Researcher: The target is a glycosyltransferase subfamily 4-like N-terminal domain-containing protein from unclassified Elusimicrobiota.

Target sequence: MNIVHLEDEPWDSGIAHYAVTLAAQQASRGHRVEFWGANDSPVLKDAAARGLPVRAWQPGPAGWLQIPSLRRKIKAFFPQILNAHTGSSHALALMIAPKGAAVVRTRGDARPVMATSLTRWSARRTQAFIAANRAIAAQISSSFPQARVSLVCQGIEGPDANAPMPGGPVVGMIARFDPVKGHGYLFDAARILKPRVPHLKVICAGEGSLLERLRWQLKPLGLDATVLLPGRVPDKWVFLLGCRIGVTDSTGSEAVSRAALEWMAAGRPLVATRVGCLPDLVEDGVTGLLAPPGDAAALASAVKSLLDDPARAEAMGARARERWSLMFSLDAFYLATQDVYGEALDSLSR

Starting minibinder: SSPFDELDVPEELKIHLKGMEKLAELAAEEGPEKQKEVKDYMNEIGKEISADGQMTFIEQSILSFKAQKEKFPEYADAIDEIIKKLEEERDK

Here is the predicted structure of the unmutated complex.
């Protein structure tokens, strides 16, 4: 398939990472893929470093003066799919798309779209929308009820194979050290667990502004021998596979949780909070356990129940890895996207 | 004729694109530095106006050309003609 991705952000973003990851997966499977973006943008450099053919254009209103030239260049590529990842690149794609090419708009942002004559025109000319999460899908459907909308979550790479669970009671968290990630509630849960779980280790990997402040809290809390804050780990898979239980106890809404997906790919049961996307990723009682946010006692209880039942914890980890493989792997990401592209092309011939 | 005439787009977008082309051509007559200055301002003011998120495209376009008239009064006659076409299209 001949595919052009358009992502014109001049900075790094999750949307940019989604786009270049997808483009690389398609190219590795023999599709003819070209990546269009802003001059010197991080994503355009990343696409080039991955070996993708790239095209730079100047973003913003003055960049529209290039439309006649870009129309000639896109026609010479003979695209089947133009996949735009931003509003401005979506408008460009609609203006340059040759006859017979399907325009697909991927949205990674749930901000409402004003229904105007221009946005209705763009929706009518867009063969499919891809939403990166359920909130985005709902926004598109609300604004354009007749639009074809498909949910395609970004996939992640995982380890090649499962590893046995470690023998000791090791609980892990991988996250930036920001207030919304809930490190303090995990520390409080560790205090509750410590007298009940001999040799408990709680390891919080990552970097961030709160790391040193949180390190200072360990000794006053009596946790300096139980909780470890190693900073950034050299190999995240070695860390994740070295834990029996993962924790993601965020207190704020997150559009995507890469940490939750990484625990699933590692085949470890996840204790997560009921915020943002976490209830959509974790199947409560099957791939992990869900607890109320900000409730250290509930978090401790969930962790202890898995520590007390290793066979159950191992079964949950195996089901989590199966769910990752079927729904959130790079292969699943690619296949789901290609299904949308196939439907978009079929809609042109109808 | 303009290469934008061939686009299958709403009339307000076509008027906008042709107006930007006209200003870029006028600036090019003075040289590449002036053309760069005009294009850079098109991007600057476009970002400021679009950040509101509560205006229609035609409202944003009219406001953008009004700001360009203030910045480049030497092009006022050409800009006034563009604004007039946009206002006529808005009022349909």

Modeller: The structures and binding effects here are all computed predictions, presumably reasonable guesses but not measurements.

Researcher: The first round is M20I. Met20, in the binder's first helix, rests against target Pro61. Weaker or stronger?

Modeller: Predicted stronger, so this becomes the current lead. Ile20 meets target Trp64 and Leu65, and binder Ala24 gains Leu65, although binder Leu13 loses Trp64. A compact, branched hydrophobe probably suits this nonpolar helix better than flexible methionine.

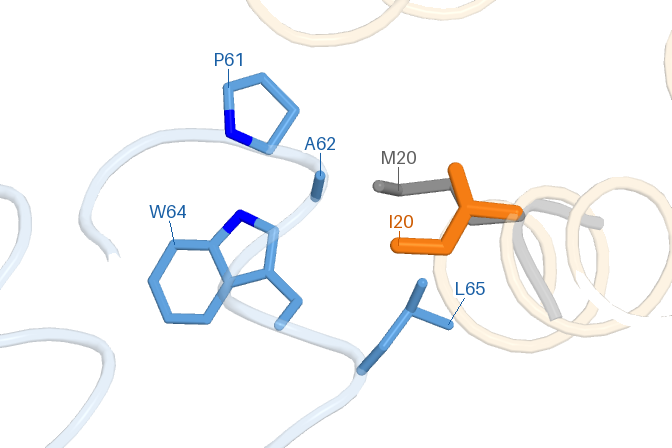
M20I near target Pro61, Trp64 and Leu65, with the old side chain gray, the new one orange and target residues blue. Here and below, any dashes link polar atoms that lie close in one sampled model; the discussion ignores those that don't recur across predictions.

Researcher: Next are K39L, M42I and M55K. In the binder's second helix, Lys39 touches target Ala62 and Leu65, and Met42 touches Ala62. Loop residue Met55 grazes target Met114. Does this variant bind less well than the current lead?

Modeller: Yes, far less well in the prediction, so it is dropped. No reliable binding arrangement emerges. Side-chain changes around Ala62 might disturb the fit, but no single mutation can be blamed.

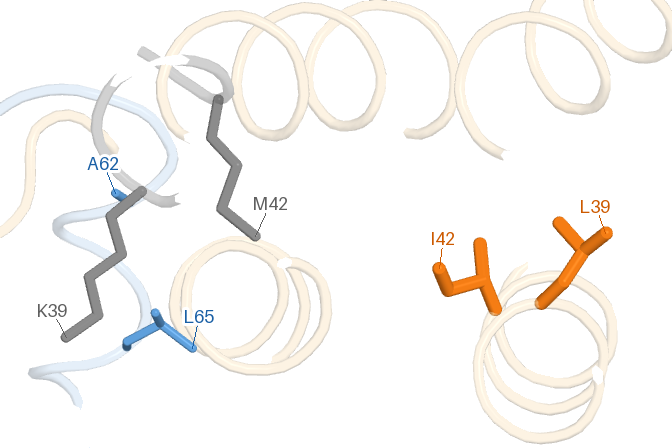
M42I and K39L, overlaid on the lead's pose beside target Ala62 and Leu65.

Researcher: Consider L7W, K39R and N43I. Binder loop residue Leu7 lies against target Arg71, and Lys39 against Ala62 and Leu65. Binder Asn43 touches target Gly60 and Pro61 and hydrogen-bonds to the Ala62 backbone. Worth it?

Modeller: Probably not. Predicted binding falls sharply, and the binder's placement becomes uncertain. Isoleucine cannot make asparagine's side-chain hydrogen bond, which is a plausible cause, though the bulkier tryptophan and arginine could contribute.

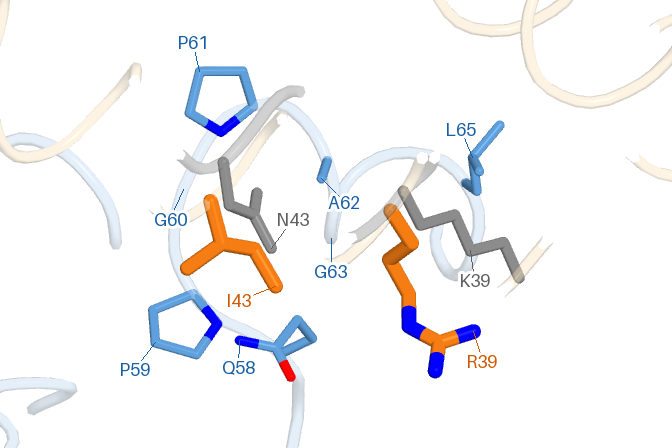
N43I and K39R beside the target stretch from Gln58 to Gly63, and Leu65.

Researcher: Now L17I with M42I and M55K. Leu17, in the binder's first helix, contacts target Trp64, while Met42 meets Ala62 and Met55 skims Met114. How is the thermodynamic favourability of binding affected?

Modeller: It is predicted to go up, and all three mutations enter the lead. Ile17 keeps Trp64, Ile42 covers target Pro61 as well as Ala62, and Lys55 has no stable contact. Binder Leu13 and His16 gain Trp64, and binder Phe4 gains Leu65. Meanwhile, binder Leu7 loses Arg71, Ile20 loses Trp64 and Ala24 loses its firm contact with Leu65. The nonpolar surfaces may fit better overall, but the credit belongs to the set.

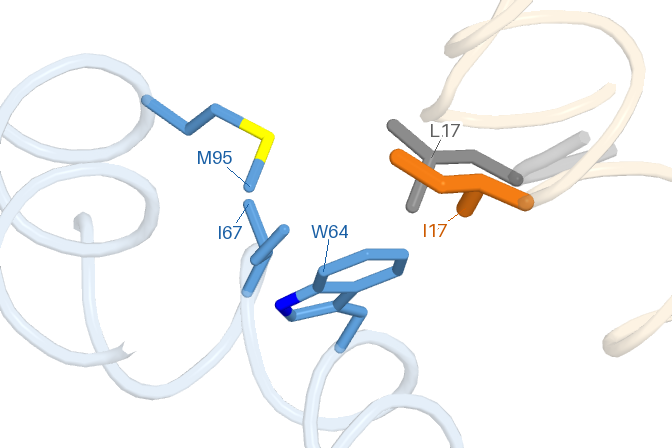
L17I with target Trp64, Ile67 and Met95.

Researcher: L13E, I17P and E21Q all sit in the binder's first helix. Leu13 and Ile17 lean on target Trp64, and Glu21 on Leu65. Would you classify binding as increased, decreased or unchanged?

Modeller: Greatly decreased, according to the model, which finds no convincing complex. The lead stays. Glutamate would put a charge against a nonpolar ring, and proline tends to break helices, so either could undermine the packing around Trp64.

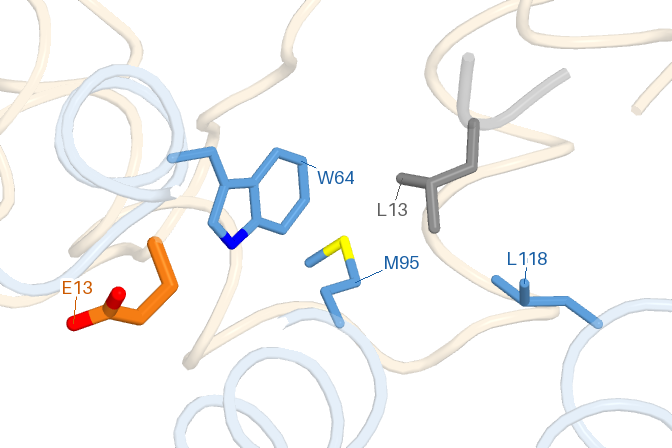
L13E, superimposed on the lead's pose near target Trp64, Met95 and Leu118.

Researcher: Take I20Q, A24F and F57W. Binder Ile20 contacts target Pro61 and Leu65, and Ala24 just brushes Leu65. Phe57, in the binder's third helix, touches target Trp64 and Leu118. What would you anticipate?

Modeller: A steep predicted decline, so none is kept. There is no dependable pose to inspect. Glutamine brings a polar group to a hydrophobic patch, and the two larger aromatics may crowd their surroundings.

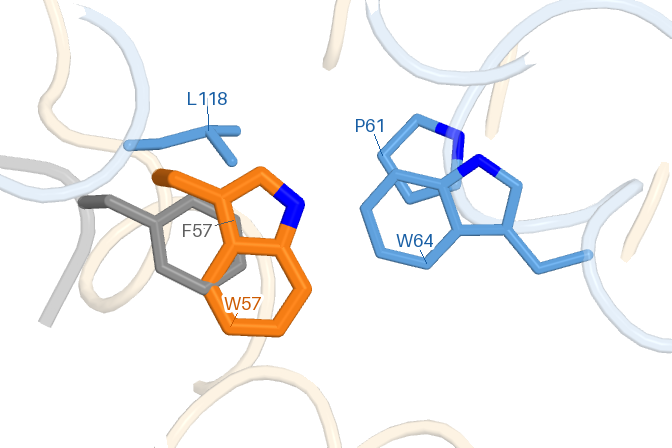
F57W with target Pro61, Trp64 and Leu118.

Researcher: Then E12H, I42T and N43F. Binder Glu12 grazes target Ser117 and Leu118, and Ile42 sits on Pro61 and Ala62. Asn43 touches Gly60 and Ala62 and hydrogen-bonds to the backbones of target Pro59 and Ala62. Weaker or stronger?

Modeller: Predicted much weaker, without a trustworthy placement, so the lead stands. Phenylalanine cannot supply those hydrogen bonds, and threonine offers less nonpolar surface than isoleucine. This again suggests that Asn43 matters, although it is never changed alone.

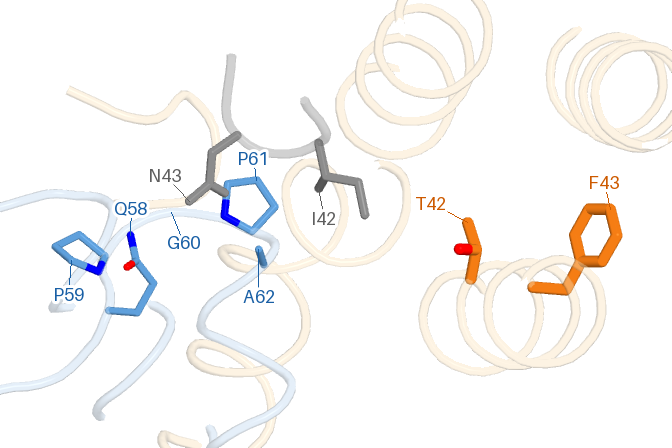
N43F and I42T, laid onto the lead's pose along target Gln58 to Ala62.

Researcher: This round combines K39L, G46A and Q68M. Binder Lys39 touches target Ala62. Gly46 in the second helix and Gln68 in the third have no lasting target contact. Does this variant bind less well than the lead?

Modeller: No, it is predicted to bind better and becomes the lead. Leu39 keeps Ala62, Ala46 gains target Pro61, and Met68 still makes no stable contact. Alanine may fill a small gap and steady the helix, but its contribution is not isolated.

The lead now contains K39L, M42I and M55K, the same trio that fares so poorly in round two. Their effect seems to depend on the surrounding sequence, in a way the contacts don't explain.

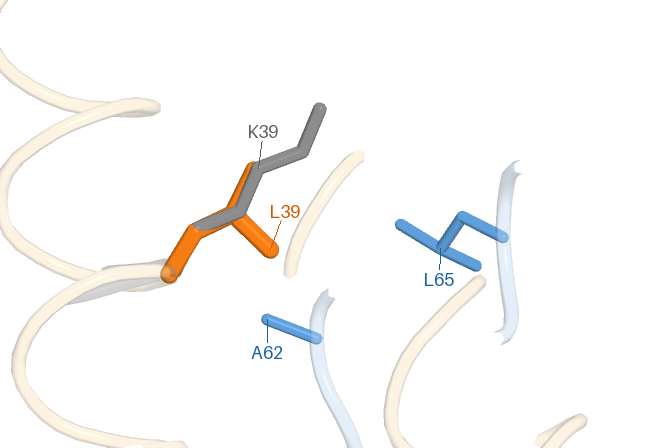
K39L beside target Ala62 and Leu65.

Researcher: What about P10I, E12R and F57M? Binder loop residue Pro10 rests on target Leu118 and Trp121. Glu12 skims Ser117 and Leu118, and Phe57 contacts Trp64 and Leu118. Worth making?

Modeller: Probably not, as a large loss of binding is predicted and the binder finds no clear position. Losing proline may loosen the loop, while methionine lacks phenylalanine's flat ring. The charge reversal at position 12 could also play a part.

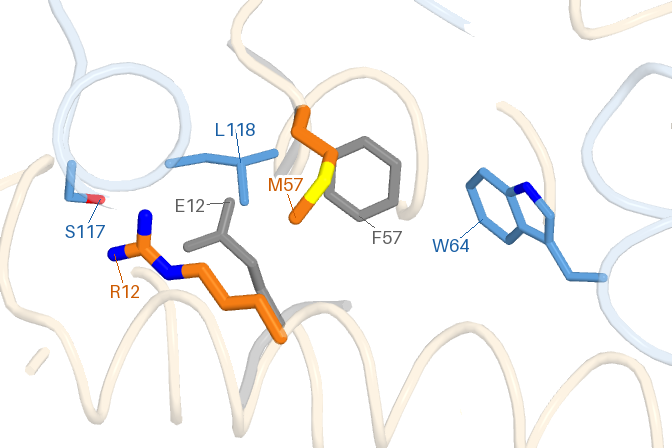
F57M and E12R, overlaid on the lead's pose near target Trp64, Ser117 and Leu118.

Researcher: F4M, D8E and G53V are all in binder loops. Phe4 lies against target Leu65 and Pro68, Asp8 forms a salt bridge with Arg125, and Gly53 lightly touches Arg111 and Met114. What happens to the favourability of binding?

Modeller: It goes down sharply in the prediction, leaving no credible pose, and the lead is retained. Methionine gives up aromatic packing, glutamate's extra length may misplace the charge, and valine may strain a loop shaped around glycine. These explanations can't be separated.

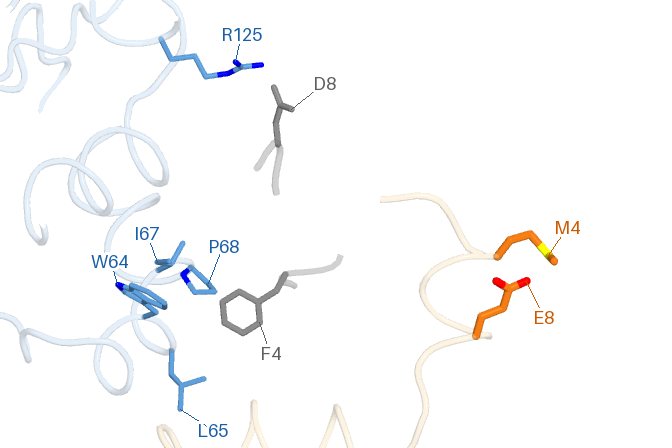
F4M and D8E, superimposed on the lead's pose with target Leu65, Pro68 and Arg125.

Researcher: Now K55N. Binder Lys55 makes only glancing contact with target Met114. Increased, decreased or unchanged?

Modeller: Predicted binding is essentially unchanged, so Lys55 stays. Asn55 brushes Met114 just as lightly. This loop position probably sits too far toward the edge for the choice between these polar residues to matter.

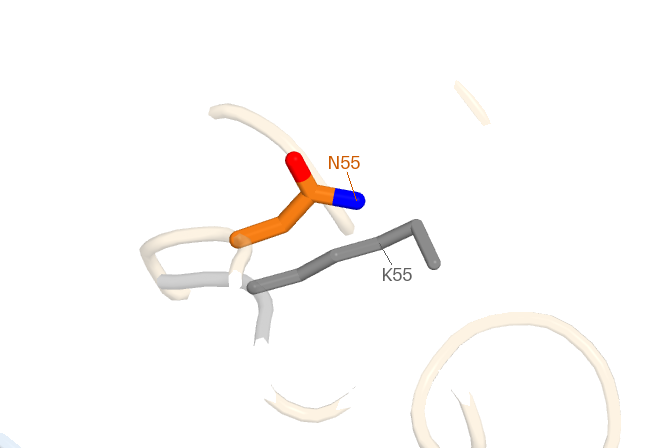
K55N, with no target residue close enough to be drawn.

Researcher: Consider L13I, A24P and F57T. Binder Leu13 touches target Trp64, Ala24 grazes Leu65, and Phe57 meets Trp64 and Leu118. What outcome would you expect?

Modeller: A large predicted decline, with no well-defined complex, so these are discarded. Proline may kink the first helix, and threonine is probably too small and polar to stand in for Phe57. The subtler L13I can't be judged in that company.

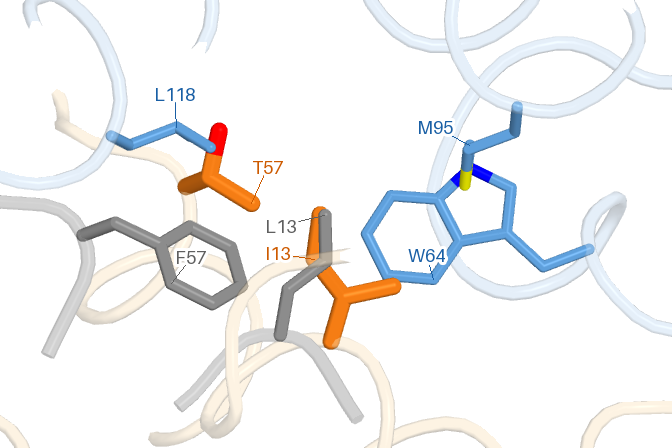
L13I and F57T, laid onto the lead's pose near target Trp64, Met95 and Leu118.

Researcher: And L39N, A51V and F57W? Binder Leu39 contacts target Ala62, second-helix Ala51 just reaches Arg111, and Phe57 touches Trp64 and Leu118. Weaker or stronger?

Modeller: Predicted much weaker, so the lead holds. Asn39 still touches Ala62, Val51 has no steady contact, and binder Leu7 regains Arg71. Trp57 keeps Leu118 but loses Trp64, so the larger ring may fit poorly between them. Every variant replacing Phe57 fares badly, though each also carries other mutations.

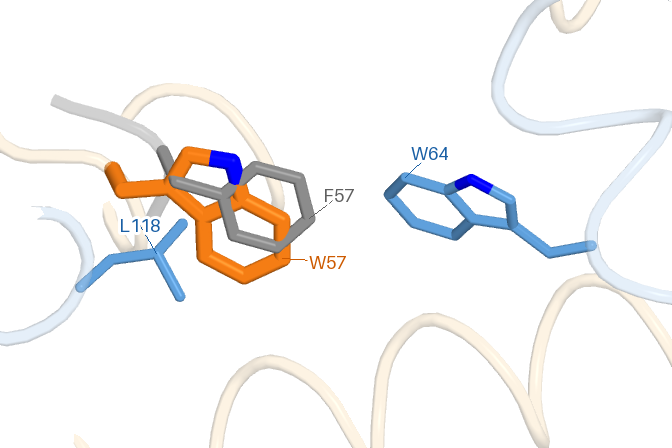
F57W with target Trp64 and Leu118.

Researcher: Which design is best overall?

Modeller: The lead from round eight, carrying L17I, M20I, K39L, M42I, G46A, M55K and Q68M. It is predicted to bind far better than the starting design, with a confidently modelled interface.

Its sequence: SSPFDELDVPEELKIHIKGIEKLAELAAEEGPEKQKEVLDYINEIAKEISADGQKTFIEQSILSFKAMKEKFPEYADAIDEIIKKLEEERDK

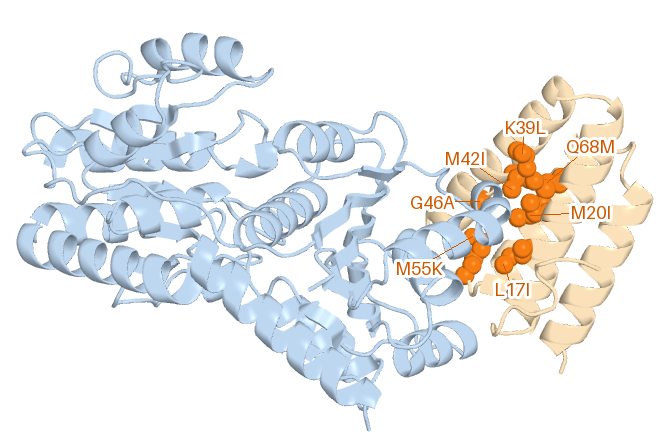
The whole final complex, with the target pale blue, the binder pale orange and side chains that differ from the start as orange spheres.

Researcher: So what does this target want from a binder?

Modeller: The predictions favor a mostly nonpolar face with a few well-placed polar groups. Target Trp64 is central, surrounded by binder Leu13, His16, Ile17 and Phe57, whose ring also reaches Leu118. Target Pro61, Ala62 and Leu65 suit aliphatic side chains, supplied by binder Ile20, Leu39, Ile42 and the small Ala46.

In the binder's opening loop, Pro3 and Phe4 cover target Pro68, while Val9 and Pro10 cover Trp121. The polar anchors are binder Asp8, paired with target Arg125, and binder Asn43, bonded to the Pro59 and Ala62 backbones. Binder position 55 accepts lysine or asparagine.

The predictions argue against prolines within the first helix, charged or polar replacements in the hydrophobic patch, and replacing Asn43 or Phe57. Those warnings come from combined mutations, so they remain inferences, and a mutation that fares poorly in one sequence may still suit another.